# Changing a minibinder against an alcohol dehydrogenase

The target is an NAD(P)-dependent alcohol dehydrogenase from Pseudomonadota.

Target sequence: MRRIQYNKYGGPELMQLEYFELAALGKGEVAVQVRFAAINPIDWKVRNGYLRMVTGKAFPRAMGSDFSGTVVAVGPEVTRFKPGDAVFGFARLRESGALGHAVITHETFMAKKPDRVSYEDAACLGTPGVTAWNGLVDKAKVTAGMHVFINGCRTRDHTHD

Starting binder sequence: GFELFIFIFYDDDDSDVVVVLVDKDTGKIYVEYIFSSSPVLRFALERKNGEWHLKFLGESNGPLPLNDPKARKRFEERMRKVLSYDFLQ

The predicted pose of the binder on its target:
């Protein structure tokens, strides 16, 4: 599998496509085969080191936050997802990794993708979309539907890496 | 029941999100504008003279960004697009 990594904080010239293996899954963790990843401004801010107090100084670092894809494995204590589920979500800031073939995140940072929303559009929902979906589906029993309008979102197709 | 509309606006520097929640039983409509820098503005929509108007309900997660002219212009342009949508059809 391959993903975008960088070996120090800095500009876009530092991005490299590198081979990697997924880590073993811990409690509540889900491995997702990425179909699309959204290009979020946070991605370049993290790579430039603007959030290095949170993201640390250990390299190489993976890149990317927002994704859509298919669950391929679940770790201990995962209750909301199973392999084969269509999902959208965001990677944890410290680990990142959505700009690649596969990503690991926590089940609380994901939601099941609505059938009516494409994988490309779902990748653009990000943290606000997950928060809205999980809050409203769990509490308000959203039954009338969900409508998504996206302007200016750029995505990368990772289906064929 | 409730109906949810999510409007996502991207450019090179920001990824603002507008969440519209429609209570289909009461016809009340609530809006959250979420700036990519984390501040959230909350509104109710009010119908006046056939047009939607914002009634500010409050803010959270930081200083009010509308004092910055660039953030205010961005908010106004994007909310104009959101408010052109007919939420009650």
């Amino acid at each position: 599998m391959r993903r975008i990594q960088y070996n120090k904080y800095g500009g876009p010239e530092l991005m490299q496509l590198e081979y990697f293996e997924l880590a073993a899954l811990g409690k509540g963790e889900v491995a997702v085969q990425v179909r699309f990843a959204a290009i979020n401004p946070i991605d370049w801010k993290v790579r430039n080191g603007y959030l290095r107090m949170v993201t640390g100084k250990a390299f190489p670092r993976a890149m990317g936050s927002d994704f859509s894809g298919t669950v391929v494995a679940v770790g201990p204590e995962v209750t909301r997802f199973k392999p084969g589920d269509a999902v959208f979500g965001f990677a944890r800031l410290r680990e990142s990794g959505a700009l690649g073939h596969a990503v690991i995140t926590h089940e609380t940072f994901m939601a099941k993708k609505p059938d009516r929303v494409s994988y490309e559009d779902a990748a653009c929902l990000g943290t606000p979309g997950v928060t809205a979906w999980n809050g409203l589906v769990d509490k308000a029993k959203v039954t009338a539907g969900m409508h998504v309008f996206i302007n200016g979102c750029r995505t990368r197709d990772h289906t064929h890496d | 029941g409730f109906e949810l509309f999510i409007f996502i606006f991207y450019d090179d520097d920001d990824s603002d999100v507008v969440v519209v929640l429609v209570d289909k039983d009461t016809g009340k409509i609530y809006v959250e504008y979420i700036f990519s820098s984390s501040p959230v503005l909350r509104f109710a929509l009010e119908r006046k003279n056939g047009e939607w108007h914002l009634k500010f309900l409050g803010e959270s997660n930081g200083p009010l960004p509308l004092n910055d002219p660039k953030a205010r212009k961005r908010f106004e342009e994007r909310m104009r697009k959101v408010l052109s949508y007919d939420f009650l059809q």

Every structure here is computed, and every outcome comes from comparing predicted interfaces rather than from measurement.

1. Q: What does E3→D + I8→L + F9→M do to the starting binder? A: The variant is predicted to bind worse, so the start remains the working design. All three changes lie in the binder's first strand, where E3 hydrogen-bonds to target H147, I8 rests against target L125 and I150, and F9 meets target N151. The variant cannot be placed reliably; its altered side chain shapes may fit this surface less well.

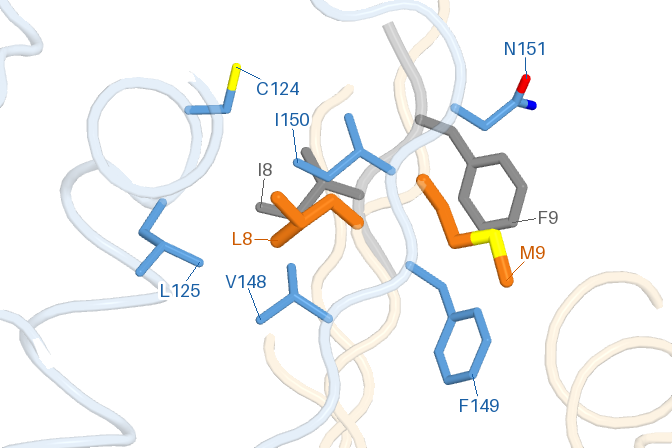
I8→L and F9→M near target L125, I150 and N151, with old side chains gray, new ones orange and target residues blue. Dashes in these pictures mark polar contacts in a single prediction; some don't hold up in repeat predictions, and the text doesn't count them.

2. Q: How does F9→Q + D13→N fare? A: Predicted binding is worse. Binder F9 offers target N151 an aromatic ring, while D13, in a loop, only grazes target P41, W44 and K45. Losing the ring may matter, but there is no trustworthy pose to show what either new amide does.

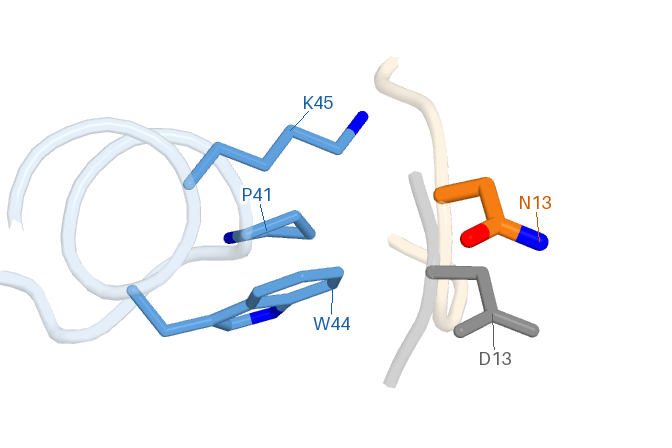
D13→N beside target P41, W44 and K45.

3. Q: What about L21→P + E59→S? A: This pair is predicted to bind far worse, and its placement is uncertain. Binder L21, in the second strand, leans on target L136, whereas E59 has no consistent contact. Proline is the likelier cause, since it lacks the backbone NH used in strand pairing and could distort the binder's sheet.

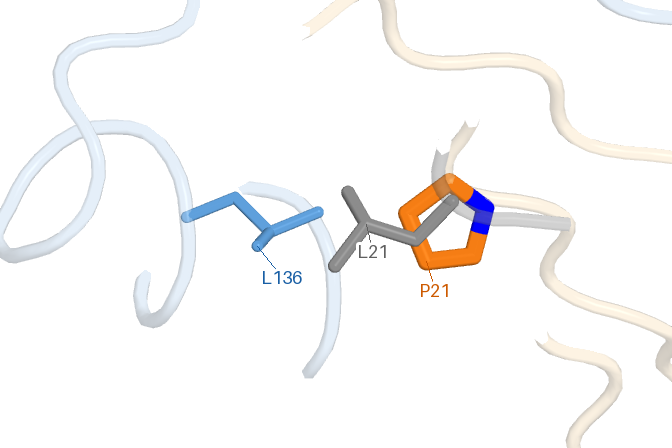
L21→P near target L136, with the variant superimposed on the earlier design's pose.

4. Q: What follows from L4→T + F5→M + Y10→L? A: The design is predicted to bind worse. Originally, binder L4 touches target L136 and M146, and F5 lies against target H147. Binder Y10 sits among target C124, G152 and C153 and hydrogen-bonds to the C124 backbone. The variant has no dependable pose, perhaps because it gives up two rings and some hydrophobic surface.

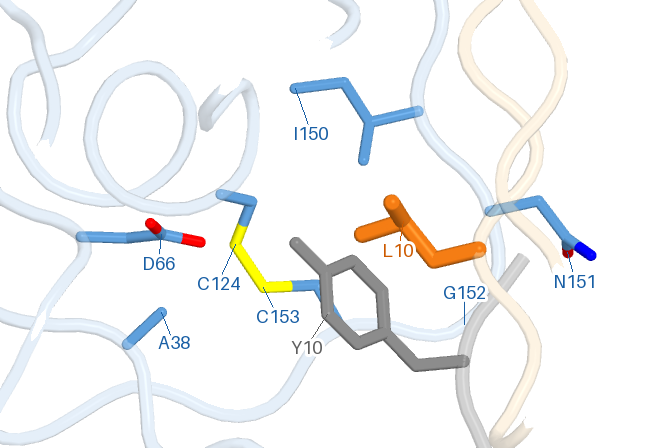
Y10→L among target C124, N151, G152 and C153.

5. Q: What is the effect of D13→E + S15→V? A: The variant is predicted to bind far better and becomes the working design. Both old residues only brush the target. Now the backbone of binder E13 hydrogen-bonds to target K45, and V15, in the second strand, settles against target P41. Valine's nonpolar branches plausibly suit the proline ring better than serine's hydroxyl, though neither change is tested alone.

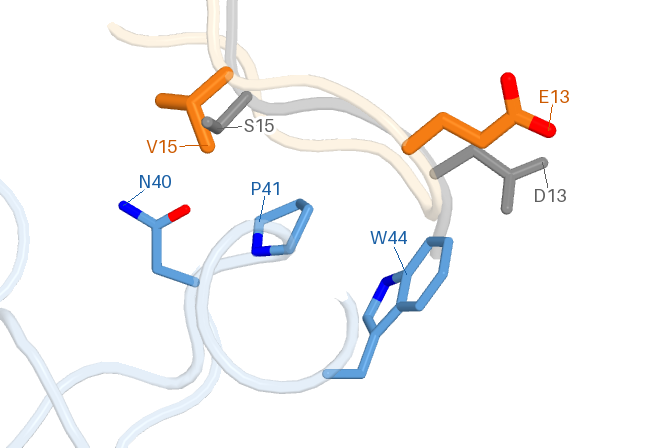
D13→E and S15→V near target N40, P41 and W44.

6. Q: How does E3→V + V15→A compare? A: It is predicted to bind far worse. Binder V3 still touches target A144, but loses glutamate's contacts with target G145 and H147, including the hydrogen bond to the histidine. Binder A15 no longer holds on to target P41. Both replacements seem too short to reach those partners.

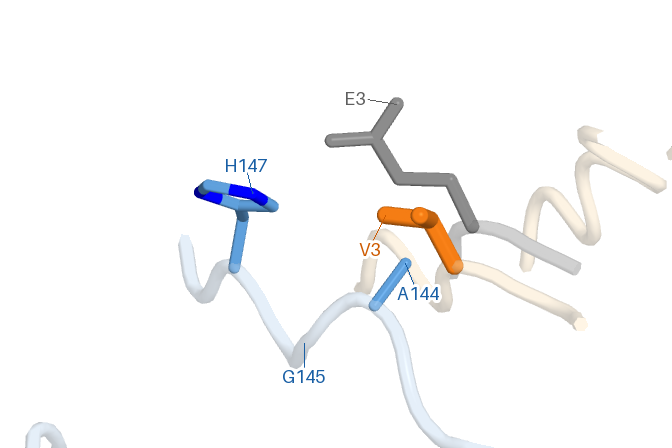
E3→V alongside target A144, G145 and H147.

7. Q: What happens with F7→Y + V15→K? A: Far worse binding is predicted. Binder Y7 meets target F149 as F7 does. Binder K15 trades target P41 for a salt bridge with D66 and a hydrogen bond to the C124 backbone. Elsewhere, binder L4, I6 and I8 gain contacts, while E3 loses target A144. The contacts do not readily explain the drop, although pulling lysine's charge out of water may cost more than its bonds repay.

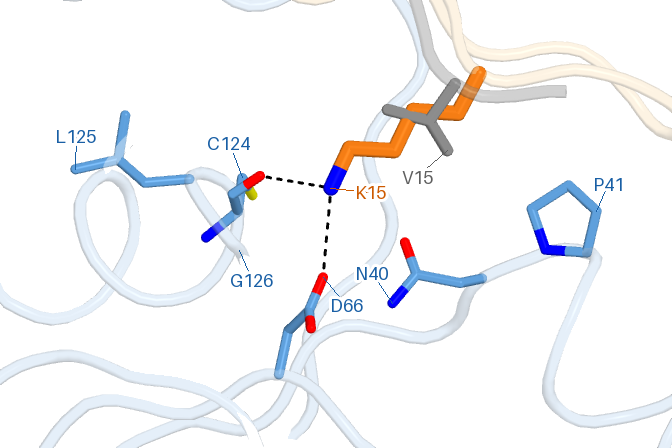
V15→K with target P41, D66 and C124.

8. Q: Where does Y10→N + E13→D lead? A: It leads to a design predicted to bind far worse, with no reliable pose. Asparagine is probably too small to cover target G152 and C153 and reach the C124 backbone as binder Y10 does. Returning to aspartate may also disturb the loop that bonds to target K45.

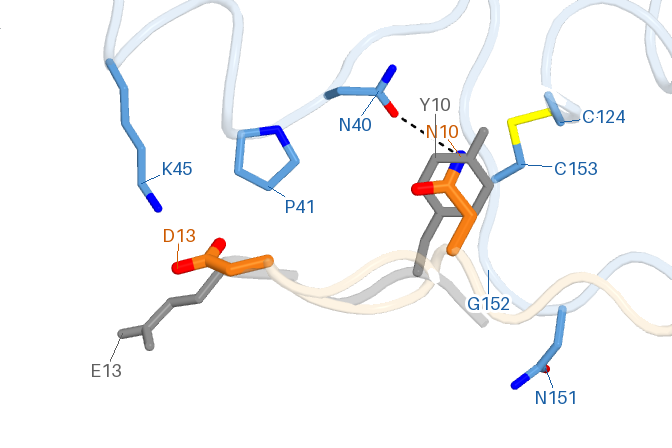
Y10→N and E13→D near target K45, C124, G152 and C153.

9. Q: And F9→T + D11→V? A: This variant is also predicted to bind far worse. It removes the binder ring lying against target N151 and puts a hydrophobic group at a loop position that only skims target P41. Either could unsettle the end of the first strand, but the modelled complex is too uncertain to say.

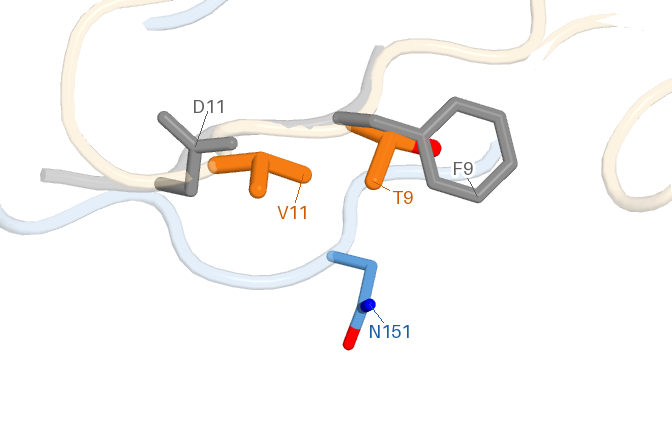
F9→T and D11→V with target N151.

10. Q: What comes of E3→W + D11→I? A: Binding is predicted to be far worse, and the new contacts cannot be trusted. Tryptophan lacks the carboxylate with which binder E3 can accept a hydrogen bond from target H147. Binder D11 hardly meets the target, so any cost there may come from reshaping the loop.

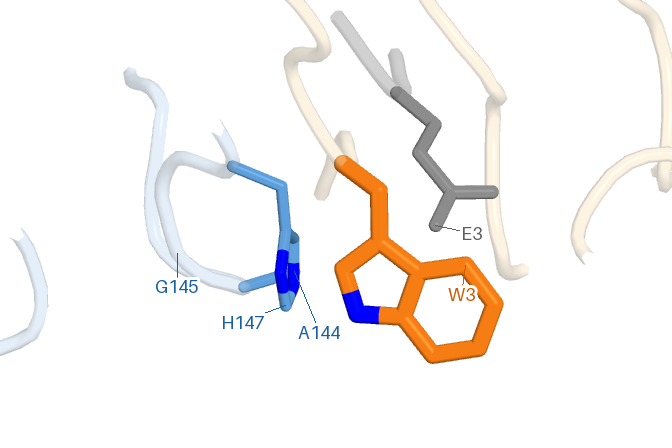
E3→W next to target A144, G145 and H147.

11. Q: How does the binder respond to F2→L + I6→Q? A: It is predicted to bind far worse. Binder F2 contacts target A140 and pairs with the A144 backbone, whereas L2 merely grazes target G145. Neighbouring E3 loses target A144 and H147. Binder Q6 keeps its strand pairing and bonds to the backbone of target P128, but gives up isoleucine's contact with target M146. The strand's tip appears to loosen, and an amide may suit the nonpolar surroundings of position 6 poorly.

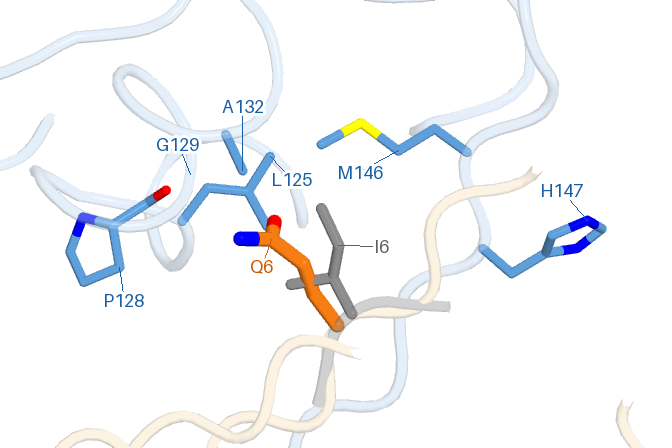
I6→Q among target L125, P128, A132 and M146.

12. Q: What does I6→E + Y10→W + K81→L bring? A: The prediction is far worse binding, without a credible pose. Glutamate puts a charge where binder I6 meets target M146, and tryptophan swaps the phenol of Y10 for a bulkier ring near target C124. Both are plausible liabilities. Binder K81, in the helix, has only a glancing contact with target N151.

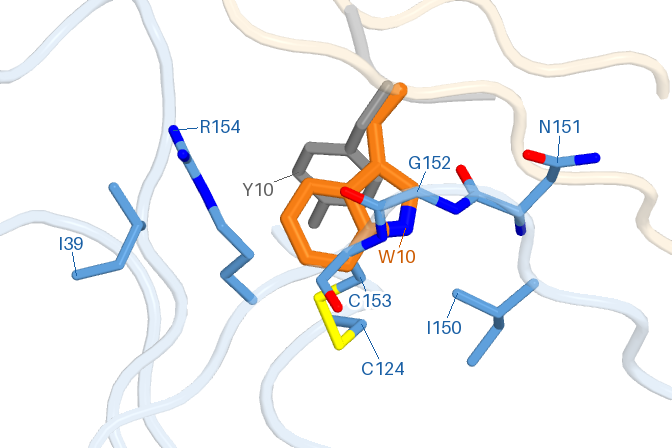
Y10→W near target C124, N151 and C153, with the variant overlaid on the earlier design's pose.

13. Q: How does F2→Y + V19→Y turn out? A: It is predicted to bind better, and both changes join the working design. Binder Y2 shifts from target A140 to K141 and V142, adding backbone bonds with K141 and T143 to the one with A144. Where binder V19 scarcely reaches target A132 and L136, Y19 lies against P128 and L136 and hydrogen-bonds to the P128 backbone. Its long, hydroxyl-tipped ring seems suited to that gap. Nearby contacts also rearrange: binder I6 gains target V148, I8 trades target I150 for P128, Y10 picks up I150, and F5 loses target F149.

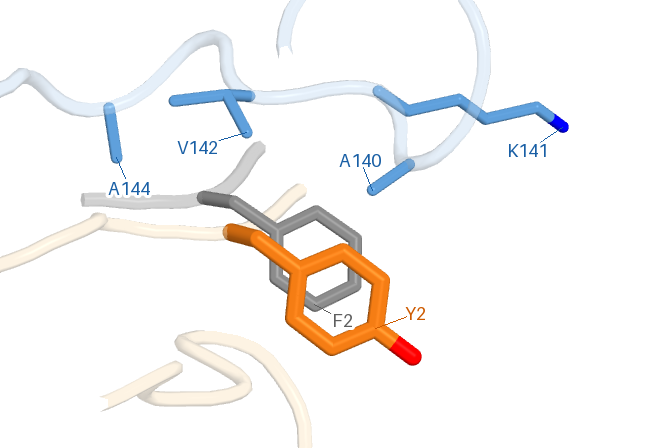
F2→Y beside target A140, K141, V142 and A144.

14. Q: What is the result of Y2→S + F5→Y + R78→N? A: Better binding is predicted, and the working design takes all three. Binder S2 loses tyrosine's contacts with target K141 and V142 yet keeps the backbone bonds, suggesting that a ring is dispensable here. Binder Y5 touches target F149 as well as H147, which may improve the aromatic fit. Helix position 78 has no lasting target contact before or after, and the three contributions cannot be separated.

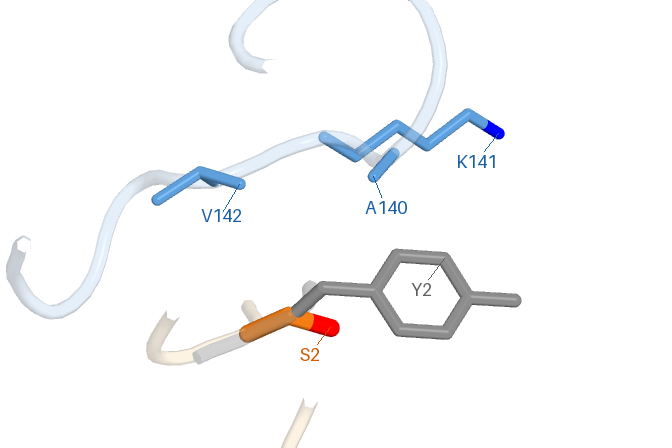
Y2→S near target A140, K141 and V142.

15. Q: What about L4→F + R80→K? A: The pair is predicted to bind worse. Binder F4 keeps its strand pairing and its contact with target M146, but touches L136 instead of V142. Binder S2 loses its backbone bonds to target K141, T143 and A144, so the larger ring may displace the strand's tip. Neither residue at binder position 80 steadily engages the target.

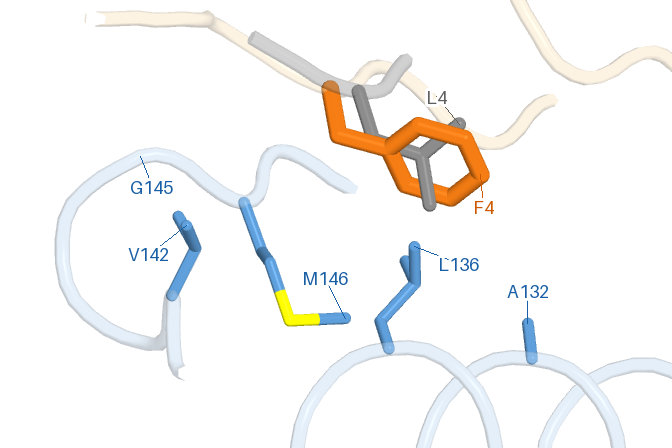
L4→F among target L136, V142 and M146.

16. Q: How does Y10→D + E13→D + V15→D perform? A: This variant is predicted to bind far worse and cannot be positioned with confidence. It removes the binder's ring beside target C124 and its valine against target P41, and alters the residue bonded to target K45. It also makes binder positions 10 to 16 all aspartate, whose mutual repulsion may distort the loop.

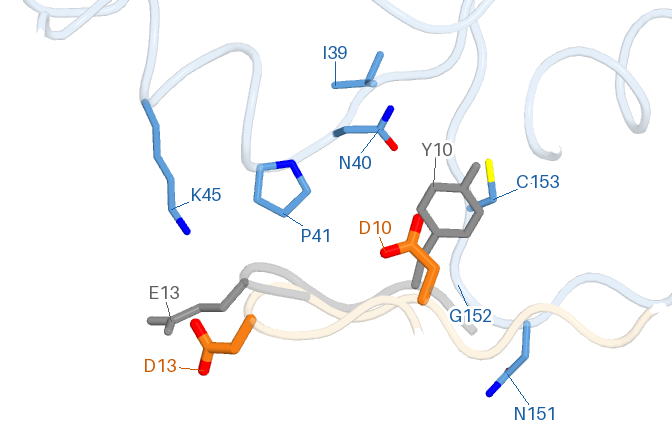
Y10→D and E13→D with target P41, K45, N151 and C153.

17. Q: What does D14→V + Y30→M + S37→F do? A: It is predicted to bind worse, leaving the working design unchanged. Binder position 14 only brushes target P41 either way, and position 30 makes no stable contact. Binder F37 gains a contact with target I42 that serine lacks, so the contacts leave the decline unexplained.

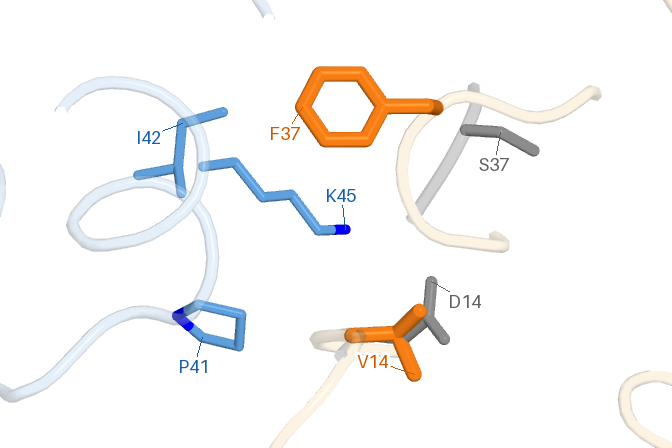
D14→V and S37→F near target P41, I42 and K45.

The best design overall is variant 14, which differs from the start by F2→S + F5→Y + D13→E + S15→V + V19→Y + R78→N. It is predicted to bind far better than the start, and its interface is modelled with confidence.

Final binder sequence: GSELYIFIFYDDEDVDVVYVLVDKDTGKIYVEYIFSSSPVLRFALERKNGEWHLKFLGESNGPLPLNDPKARKRFEENMRKVLSYDFLQ

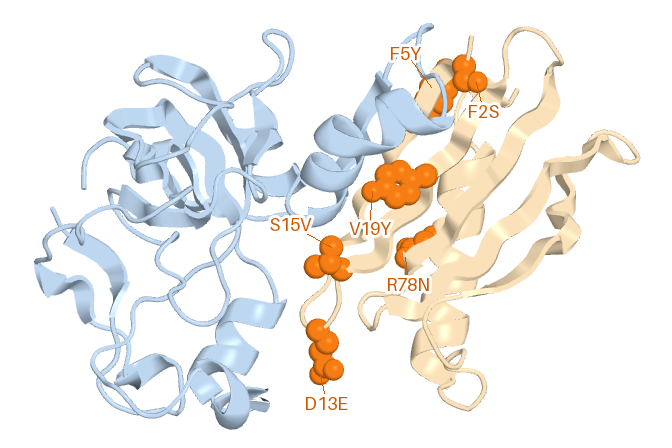
The whole final complex, with the target pale blue, the binder pale orange and side chains that differ from the start as orange spheres.

So what does this target want? The predictions favor a binder strand, positions 2 to 10, whose backbone hydrogen-bonds along the target from K141 to N151. Serine suffices at binder position 2 while those bonds hold, and glutamate at 3 reaches target H147. Aliphatic L4, I6 and I8 meet a nonpolar patch of target V142, M146, V148, L125 and P128. On the strand's other face, aromatic residues at 5, 7 and 9 cover target H147, F149 and N151, and tyrosine at 10 ends the strand with a bond to target C124.

Beyond that strand, the predictions favor a loop in which binder D12 and E13 offer their backbones to target W44 and K45. In the second strand, they favor valines at 15 and 17 against target P41 and P128, tyrosine at 19 spanning target P128 and L136, and leucine at 21 beside target A140.

Since the changes all come in groups, the cautions are inferences. The predictions argue against proline in the second strand, polar or charged residues at binder positions 6 and 15, extra bulk at 4, hydrophobic residues at 11, and replacing E3, F9 or Y10. They favor adding contacts while keeping the strand pairing and its nonpolar fit intact.